The target is a bacterial pyruvate kinase, possibly a single domain of it: MFGTIDRFEEEFAVVEFDDRKVVNILKNKLPKEAKEGDVLKFHHDIITIDYKETEKRKREIEDLTKDLFE

The starting binder was a 120-residue nanobody: QVQLVESGGGVVQPGRSLRLSCAASGFLRGPHVLGWYRQAPGKQRELVASIISFNGKTNYADSVKGRFTISRDNSKNTMYLQMNSLKPEDTAVYYCATFTRRNGITDDYWGQGTQVTVSS

Structure prediction before any mutation:
Amino acid sequence: MFGTIDRFEEEFAVVEFDDRKVVNILKNKLPKEAKEGDVLKFHHDIITIDYKETEKRKREIEDLTKDLFE
Amino acid sequence: QVQLVESGGGVVQPGRSLRLSCAASGFLRGPHVLGWYRQAPGKQRELVASIISFNGKTNYADSVKGRFTISRDNSKNTMYLQMNSLKPEDTAVYYCATFTRRNGITDDYWGQGTQVTVSS
């Protein structure tokens, strides 16, 4: 299950899952290096950053920027 | 639902500066592009500047490079366009917009626009 960090609030991250659910997750449950836009992989109670999926989604946005100027 | 509201437009003399703001409400999900477009009378709408949400990378139309600066304040969910050395040809309605794309599908959201007029 993948979720994307939309933003950070004072005590939690707002995470949108691929099924469109939005969940607040306490910052202390996330990897310390987690940033806005990172794709989180949820496996039981363990939350990790999926760097491959994160990079794929970020590259799609970079490509979109090129299309917007062309 | 995402809503965008522009402000800061007005009438100014050539050579002066204006700062446009775009306030976003609602959730902006995941990676996205924020942009400023403009449309002058009788012309097609053109992209003026863009900024990528997750790395801050900017792009500018050649006609505004060195004069306009796009920026973002993550804490306020607000985007800005600083317009310096304004010229009469910068006269247009300026729109803020945000775009997302995932698996080839692009979604877009637009503000209603703010008028910028540069004249003597």
């Amino acid at each position: 299950m993948f979720g994307t960090i939309d933003r950070f609030e004072e005590e939690f991250a707002v995470v949108e899952f691929d099924d469109r659910k939005v969940v607040n997750i306490l910052k202390n449950k996330l990897p310390k290096e987690a940033k806005e836009g990172d794709v989180l992989k949820f496996h039981h109670d363990i939350i990790t950053i999926d760097y491959k999926e994160t990079e794929k989604r970020k590259r799609e946005i970079e490509d979109l920027t090129k299309d917007l100027f062309e | 639902q995402v809503q965008l509201v522009e402000s800061g437009g007005g009438v100014v003399q050539p050579g002066r500066s204006l700062r446009l703001s775009c306030a976003a409400s609602g959730f902006l999900r995941g990676p996205h592009v924020l942009g400023w477009y403009r449309q002058a009378p009788g012309k097609q709408r053109e992209l003026v500047a863009s900024i990528i949400s997750f790395n801050g990378k900017t792009n500018y139309a050649d006609s505004v490079k060195g004069r306009f600066t796009i920026s973002r304040d993550n804490s306020k969910n607000t985007m800005y366009l600083q317009m310096n050395s304004l010229k009469p040809e910068d006269t247009a309605v300026y729109y803020c917009a945000t775009f997302t794309r995932r698996n080839g599908i692009t979604d877009d959201y637009w503000g209603q626009g703010t008028q910028v007029t540069v004249s003597s």

The site combined a helical stretch of the target, from K56 to F69, with neighbouring strands and loops. The helical part offered hydrophobic side chains (I61, L64, L68, F69) among charged ones, while the strands presented a more polar surface around D6, E16 and R20. The nanobody's CDR1 reached both parts. CDR2, CDR3 and framework residue L47 lay mainly against the helical part.

Residues are numbered sequentially along each chain, without an antibody numbering scheme. All structures and outcomes were computed, so they describe the predicted quality of an interface and were never checked by experiment.

## Step 1: L28Y/R102Y

Tyrosines replaced L28 in CDR1, which only grazed target D6, and R102 in CDR3, which formed a salt bridge with target D18 but sat near the positive R57. Predicted binding was about the same, and the starting design was kept.

Y28 remained at the margin, while Y102 rested against target D18 and R57. Giving up an attraction and a repulsion together may have been an even trade.

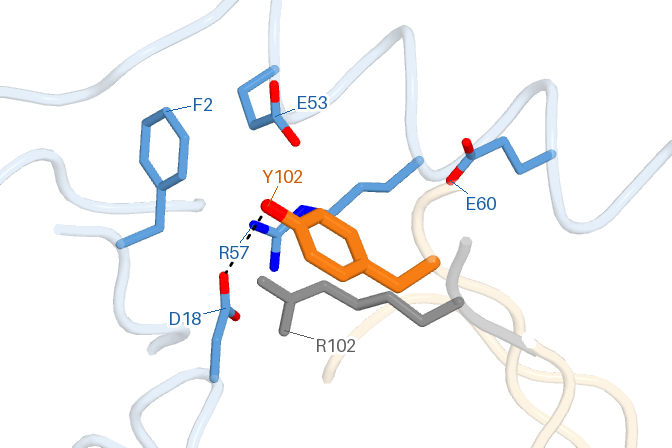
R102Y near target D18, R57 and E60, with the old side chain in gray, the new one in orange and target residues in blue. Dashes in these pictures mark polar contacts in a single prediction; the text follows the consensus of the predictions, so the two can differ.

## Step 2: N103D/D108E

Both changes lay in CDR3, where N103 hydrogen-bonded through its backbone to target E60 and D108 had no lasting contact. The variant came out level with the starting design and was set aside.

D103 kept the backbone bond and added a salt bridge to target K56, but its charge also lay close to that of E60, which may have cancelled the benefit. E108 found no steady partner.

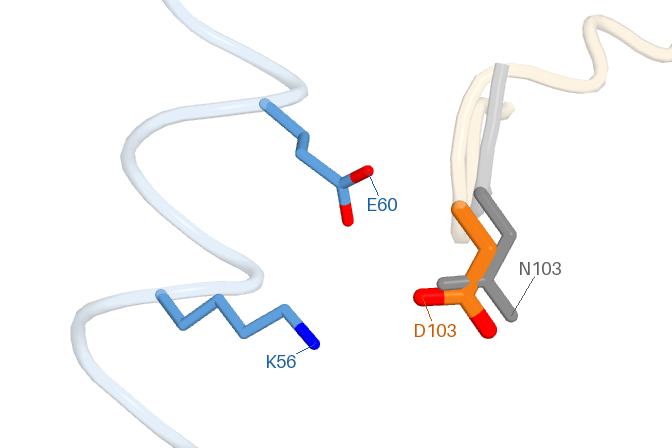
N103D beside target K56 and E60.

## Step 3: P31L/N55D/N103G

This step altered all three CDRs. P31 had rested on target I61, N55 had brushed target E62, and N103 had its backbone bond to target E60. The result was a better predicted binder and became the best design so far.

L31 reached beyond target I61 to T4, G37, R57 and K58, and the backbone of neighbouring G30 gained a hydrogen bond to target D6. G103 preserved the bond to E60, while D55 put a negative charge near target E62. Leucine's broader packing between strand and helix is the most plausible benefit, although none of the changes was tested alone.

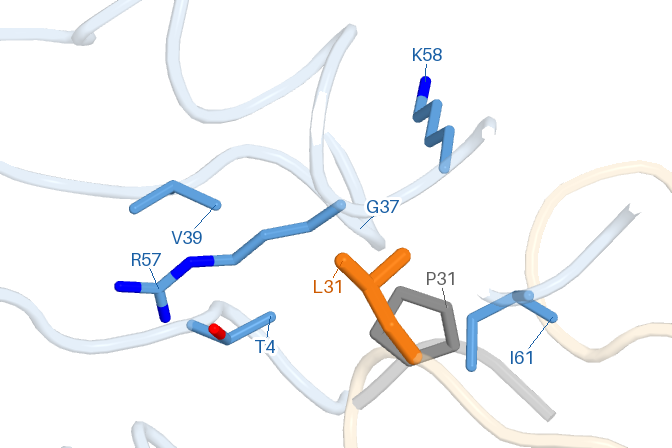
P31L among target T4, G37, V39, R57, K58 and I61.

## Step 4: D107Q

In the best design so far, D107 of CDR3 formed a salt bridge with target R20. Replacing it with neutral glutamine made little difference to predicted binding, so aspartate stayed.

Q107 hardly reached R20, and binder R29 lost both its salt bridge to target E16 and its unfavorable closeness to R20. This cluster of charges seemed to contribute little overall.

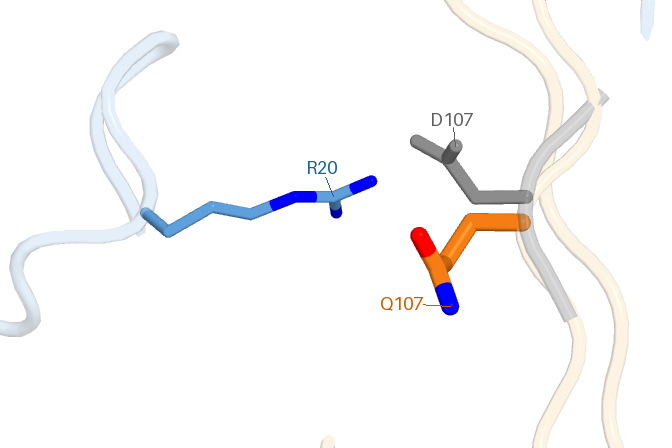
D107Q beside target R20.

## Step 5: L28M/F54H/R102N

Binder L28 lightly touched target D6 and R7, F54 in CDR2 lay against target K58, I61 and E62, and R102 paired with target D18 near R20 and R57. Changing all three gave neither a better nor a poorer predicted binder, and none was retained.

H54 covered the same residues as phenylalanine and hydrogen-bonded to E62, suggesting that another flat ring could serve here. M28 stayed peripheral. N102 shed the salt bridge along with the repulsions, as tyrosine had.

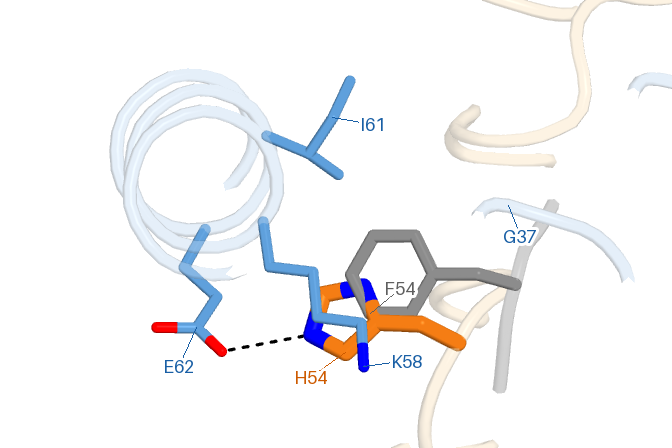
F54H with target G37, K58, I61 and E62.

## Step 6: R29F

R29 in CDR1 made a backbone hydrogen bond to target D6 and a salt bridge to E16, while pressing against the like-charged R20. With phenylalanine there, the design was a better predicted binder, and the change was carried forward.

F29 kept only the backbone bond, but its neighbour L28 now packed against target E16 and bonded to it through the backbone. The gain probably came from relieving repulsion and letting CDR1 settle differently, since the ring itself showed no packing on the target. It came despite the loss of the salt bridges made by binder R29 and D107.

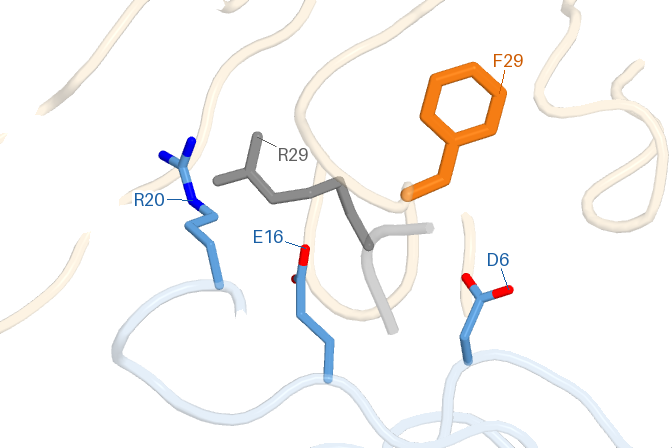
R29F near target D6, E16 and R20.

## Step 7: I105V

I105 in CDR3, which had no persistent contact with the target, was shortened to valine. The prediction was essentially unchanged, and isoleucine remained. V105 made no steady contact either, so the missing methyl group presumably had little to affect.

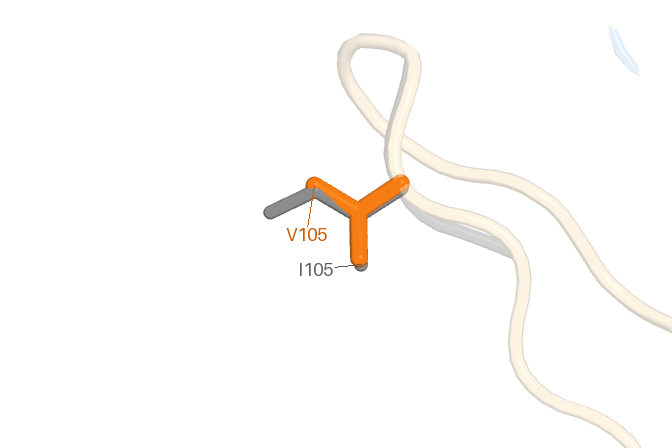
I105V, with no target residue close enough to be drawn.

## Step 8: F99K

Lysine replaced F99, a CDR3 residue that sat on target L64 and L68. This made a poorer predicted binder and was discarded.

K99 still reached L68 but no longer L64. Binder V33 and R101 also lost L64, and R101 lost its salt bridge to target D67. A charge is costly to bury against leucines, and it probably unsettled the surrounding patch.

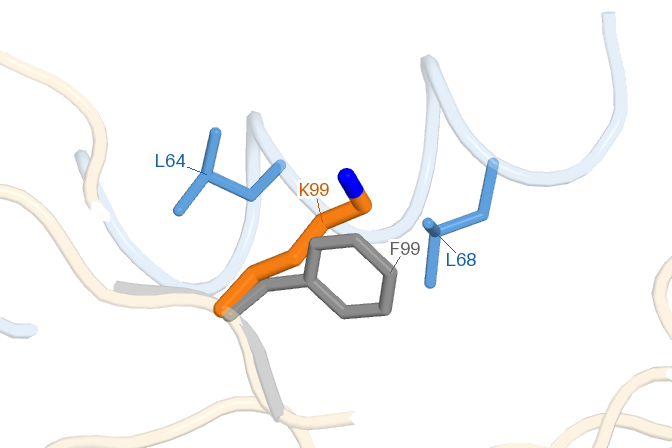
F99K against target L64 and L68.

## Step 9: N59V/F99L/R101N

N59 in CDR2 touched target F69, F99 covered target L64 and L68, and R101 lay along target E60 and L64 while pairing with D67. The triple variant was a poorer predicted binder, leaving the step 6 design in place.

V59 kept the contact with F69, but L99 held only L68 and N101 only E60. As in step 8, packing on target L64 and the salt bridge to D67 were lost together. That suggests a shared cause, though it cannot be assigned to a single change.

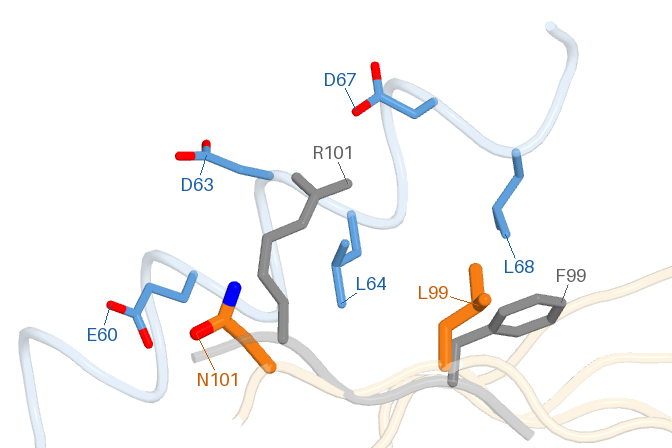
R101N and F99L with target E60, D63, L64, D67 and L68.

## Step 10: V33M

V33 in CDR1 also contacted target L64 and L68. Lengthening it to methionine produced a comparable predicted binder, and valine was kept.

M33 additionally reached target T65, but binder F99 lost target L64 and binder L31 lost target I61. The larger side chain appeared to redistribute packing without improving it.

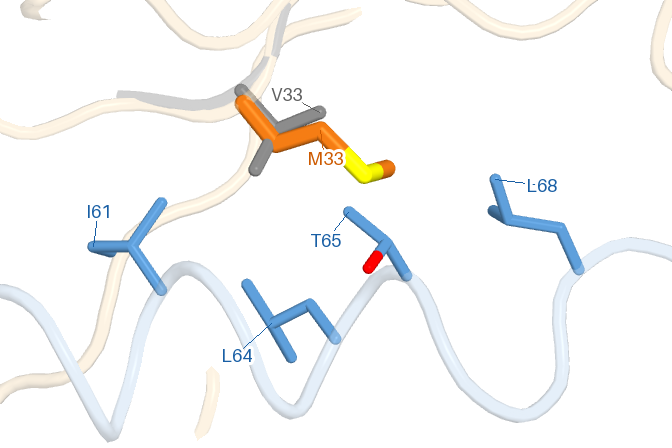
V33M among target I61, L64, T65 and L68.

## Step 11: F29S/K57T/T100S

F29 had its backbone bond to target D6, K57 in CDR2 had no stable contact, and T100 in CDR3 skimmed target I61 and L64. Together the replacements yielded a poorer predicted binder, and all were dropped.

S29 lost the backbone bond, and binder L28 lost its hold on target D6 and E16. T57 and S100 were as little involved as their predecessors. The contacts therefore pointed to position 29, where a small serine may have supported the loop less well.

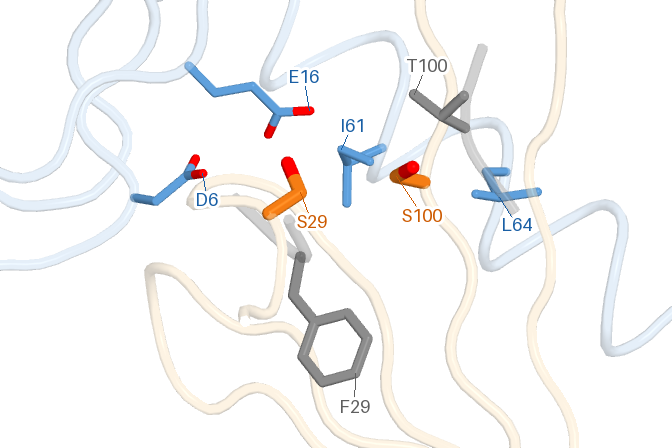
F29S and T100S with target D6, E16, I61 and L64.

## Step 12: F99H/G103D

Within CDR3, F99 lay on target L64 and L68, and G103 made a backbone bond to target E60. The double change gave a better predicted binder, which became the best design so far.

H99 retained both leucines, as a flat and largely uncharged ring can. D103 kept the backbone bond and paired with target K56, although it sat near the negative E60. The salt bridge may have helped, but it had brought no net gain in step 2, so the contacts do not settle which change mattered.

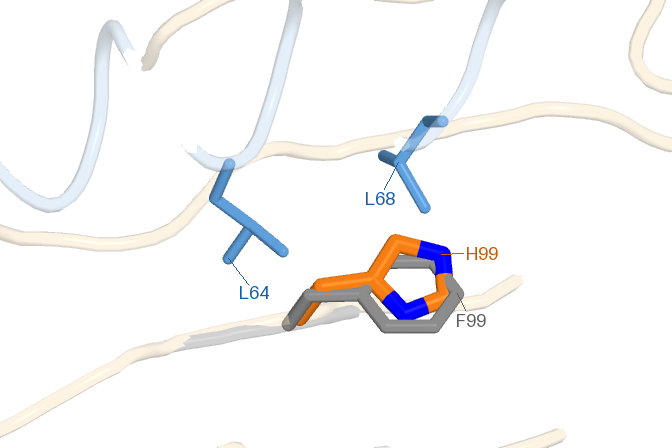
F99H against target L64 and L68.

## Step 13: T100S

Binder T100, in glancing contact with target I61 and L64, was now changed alone. Predicted binding held steady, and threonine stayed.

S100 touched the same residues just as lightly. Threonine's methyl group seemed dispensable, making T100S an unlikely cause of the decline in step 11.

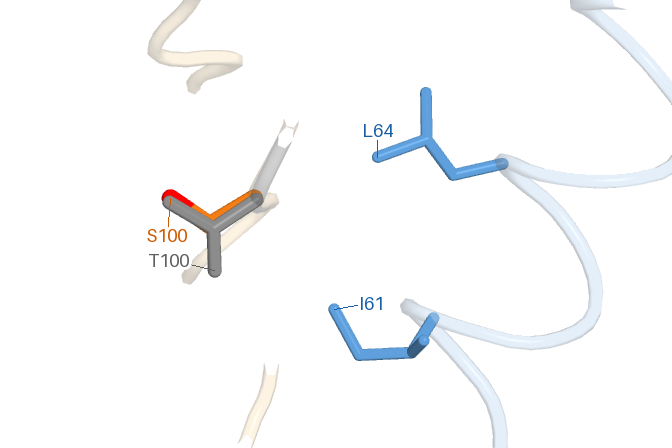
T100S near target I61 and L64.

## Step 14: G30R/H99I

G30 in CDR1 hydrogen-bonded through its backbone to target D6, and H99 covered target L64 and L68. The variant was on a par with the best design so far and was not adopted.

R30 formed salt bridges with target D6 and E36 and bonded to the backbone of D6. However, binder F29 and N74 lost hydrogen bonds to D6, so new interactions may simply have displaced old ones. I99 kept both leucines, suggesting that a ring was not essential there.

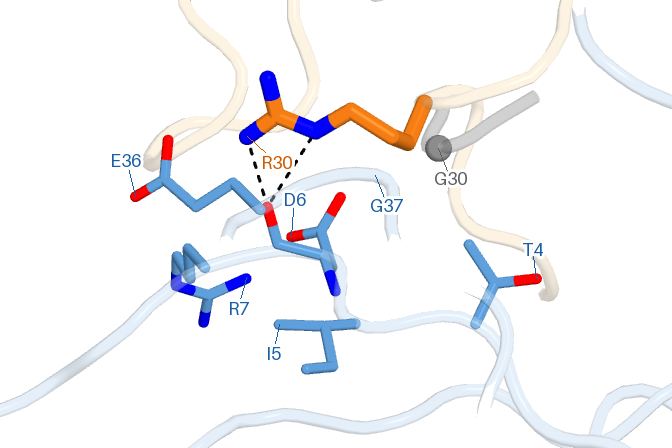
G30R among target T4, D6, R7, E36 and G37.

## Step 15: N59V

N59, which rested against target F69, was replaced by valine with no accompanying change. The two designs were similar predicted binders, so asparagine was retained.

V59 made the same contact, which apparently tolerated either a polar or a nonpolar side chain. By inference, the loss in step 9 more likely came from F99L, R101N or both.

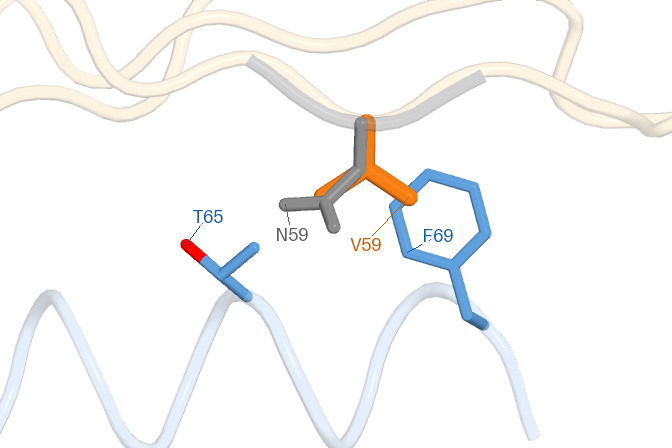
N59V beside target T65 and F69.

## Step 16: S50F/F54E/T100F

In CDR2, S50 touched target F69 and F54 lay across target G37, K58 and I61, while T100 in CDR3 just reached target I61 and L64. This combination was a far poorer predicted binder and was rejected.

E54 formed a salt bridge with K58 but gave up G37 and I61. F50 spread over target T65, L68 and F69, whereas F100 only grazed L64. Binder I52 also lost target E62, and F29 lost its bond to target D6. A charge in place of a packing ring, crowding by the new phenylalanines, or both could explain the drop.

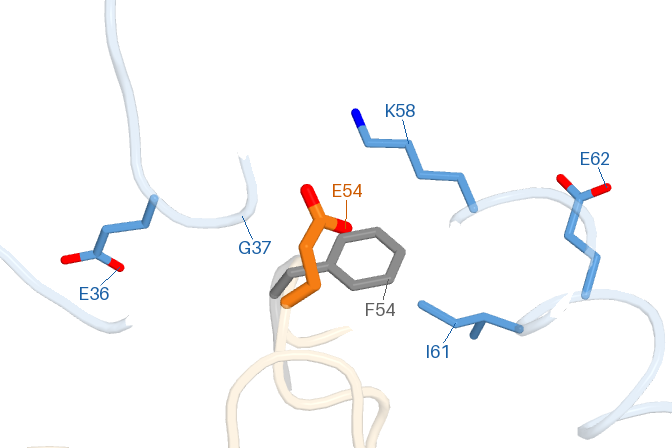
F54E with target E36, G37, K58, I61 and E62.

## The final design and what the target wants

The best design overall came from step 12. It carried R29F/P31L/N55D/F99H/N103D and was a far better predicted binder than the start, with a confidently modelled interface.

Its sequence was: QVQLVESGGGVVQPGRSLRLSCAASGFLFGLHVLGWYRQAPGKQRELVASIISFDGKTNYADSVKGRFTISRDNSKNTMYLQMNSLKPEDTAVYYCATHTRRDGITDDYWGQGTQVTVSS

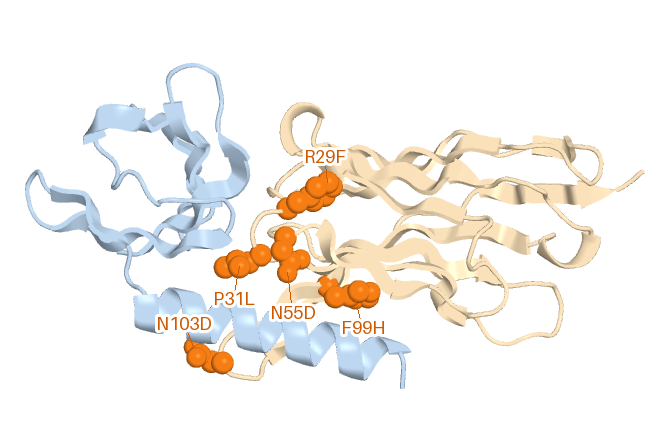
The final complex, with the target in pale blue, the binder in pale orange and side chains that differ from the start as orange spheres.

Along the target's helical stretch, the predictions favored uncharged side chains over the hydrophobic face. Binder V33, L47 and H99 covered target L64 and L68 between them, and L47, S50 and N59 met target F69. Phenylalanine, histidine and isoleucine all served at position 99 in designs that kept both leucines covered. Near target I61, the favored designs had leucine at 31 and a ring at 54.

On the target's strands, the predictions favored a CDR1 whose backbone at positions 28 to 30 could hydrogen-bond to D6 and E16, with phenylalanine the best residue tried at 29. Framework N74 added bonds to target D6 and R7. Around the hydrophobic face, binder R101 paired with target D67, R102 with D18 and D103 with K56, while the backbone at 103 and 104 held target E60. Of these charged residues, R101 looked most worth preserving, since it also packed against target L64.

The predictions disfavored lysine at 99 and, less certainly because they came with other changes, serine at 29, the pair F99L/R101N, and glutamate at 54 combined with bulky residues at 50 and 100. Extra salt bridges were no reliable route to better predicted binding, particularly when existing packing or backbone bonds were lost in exchange.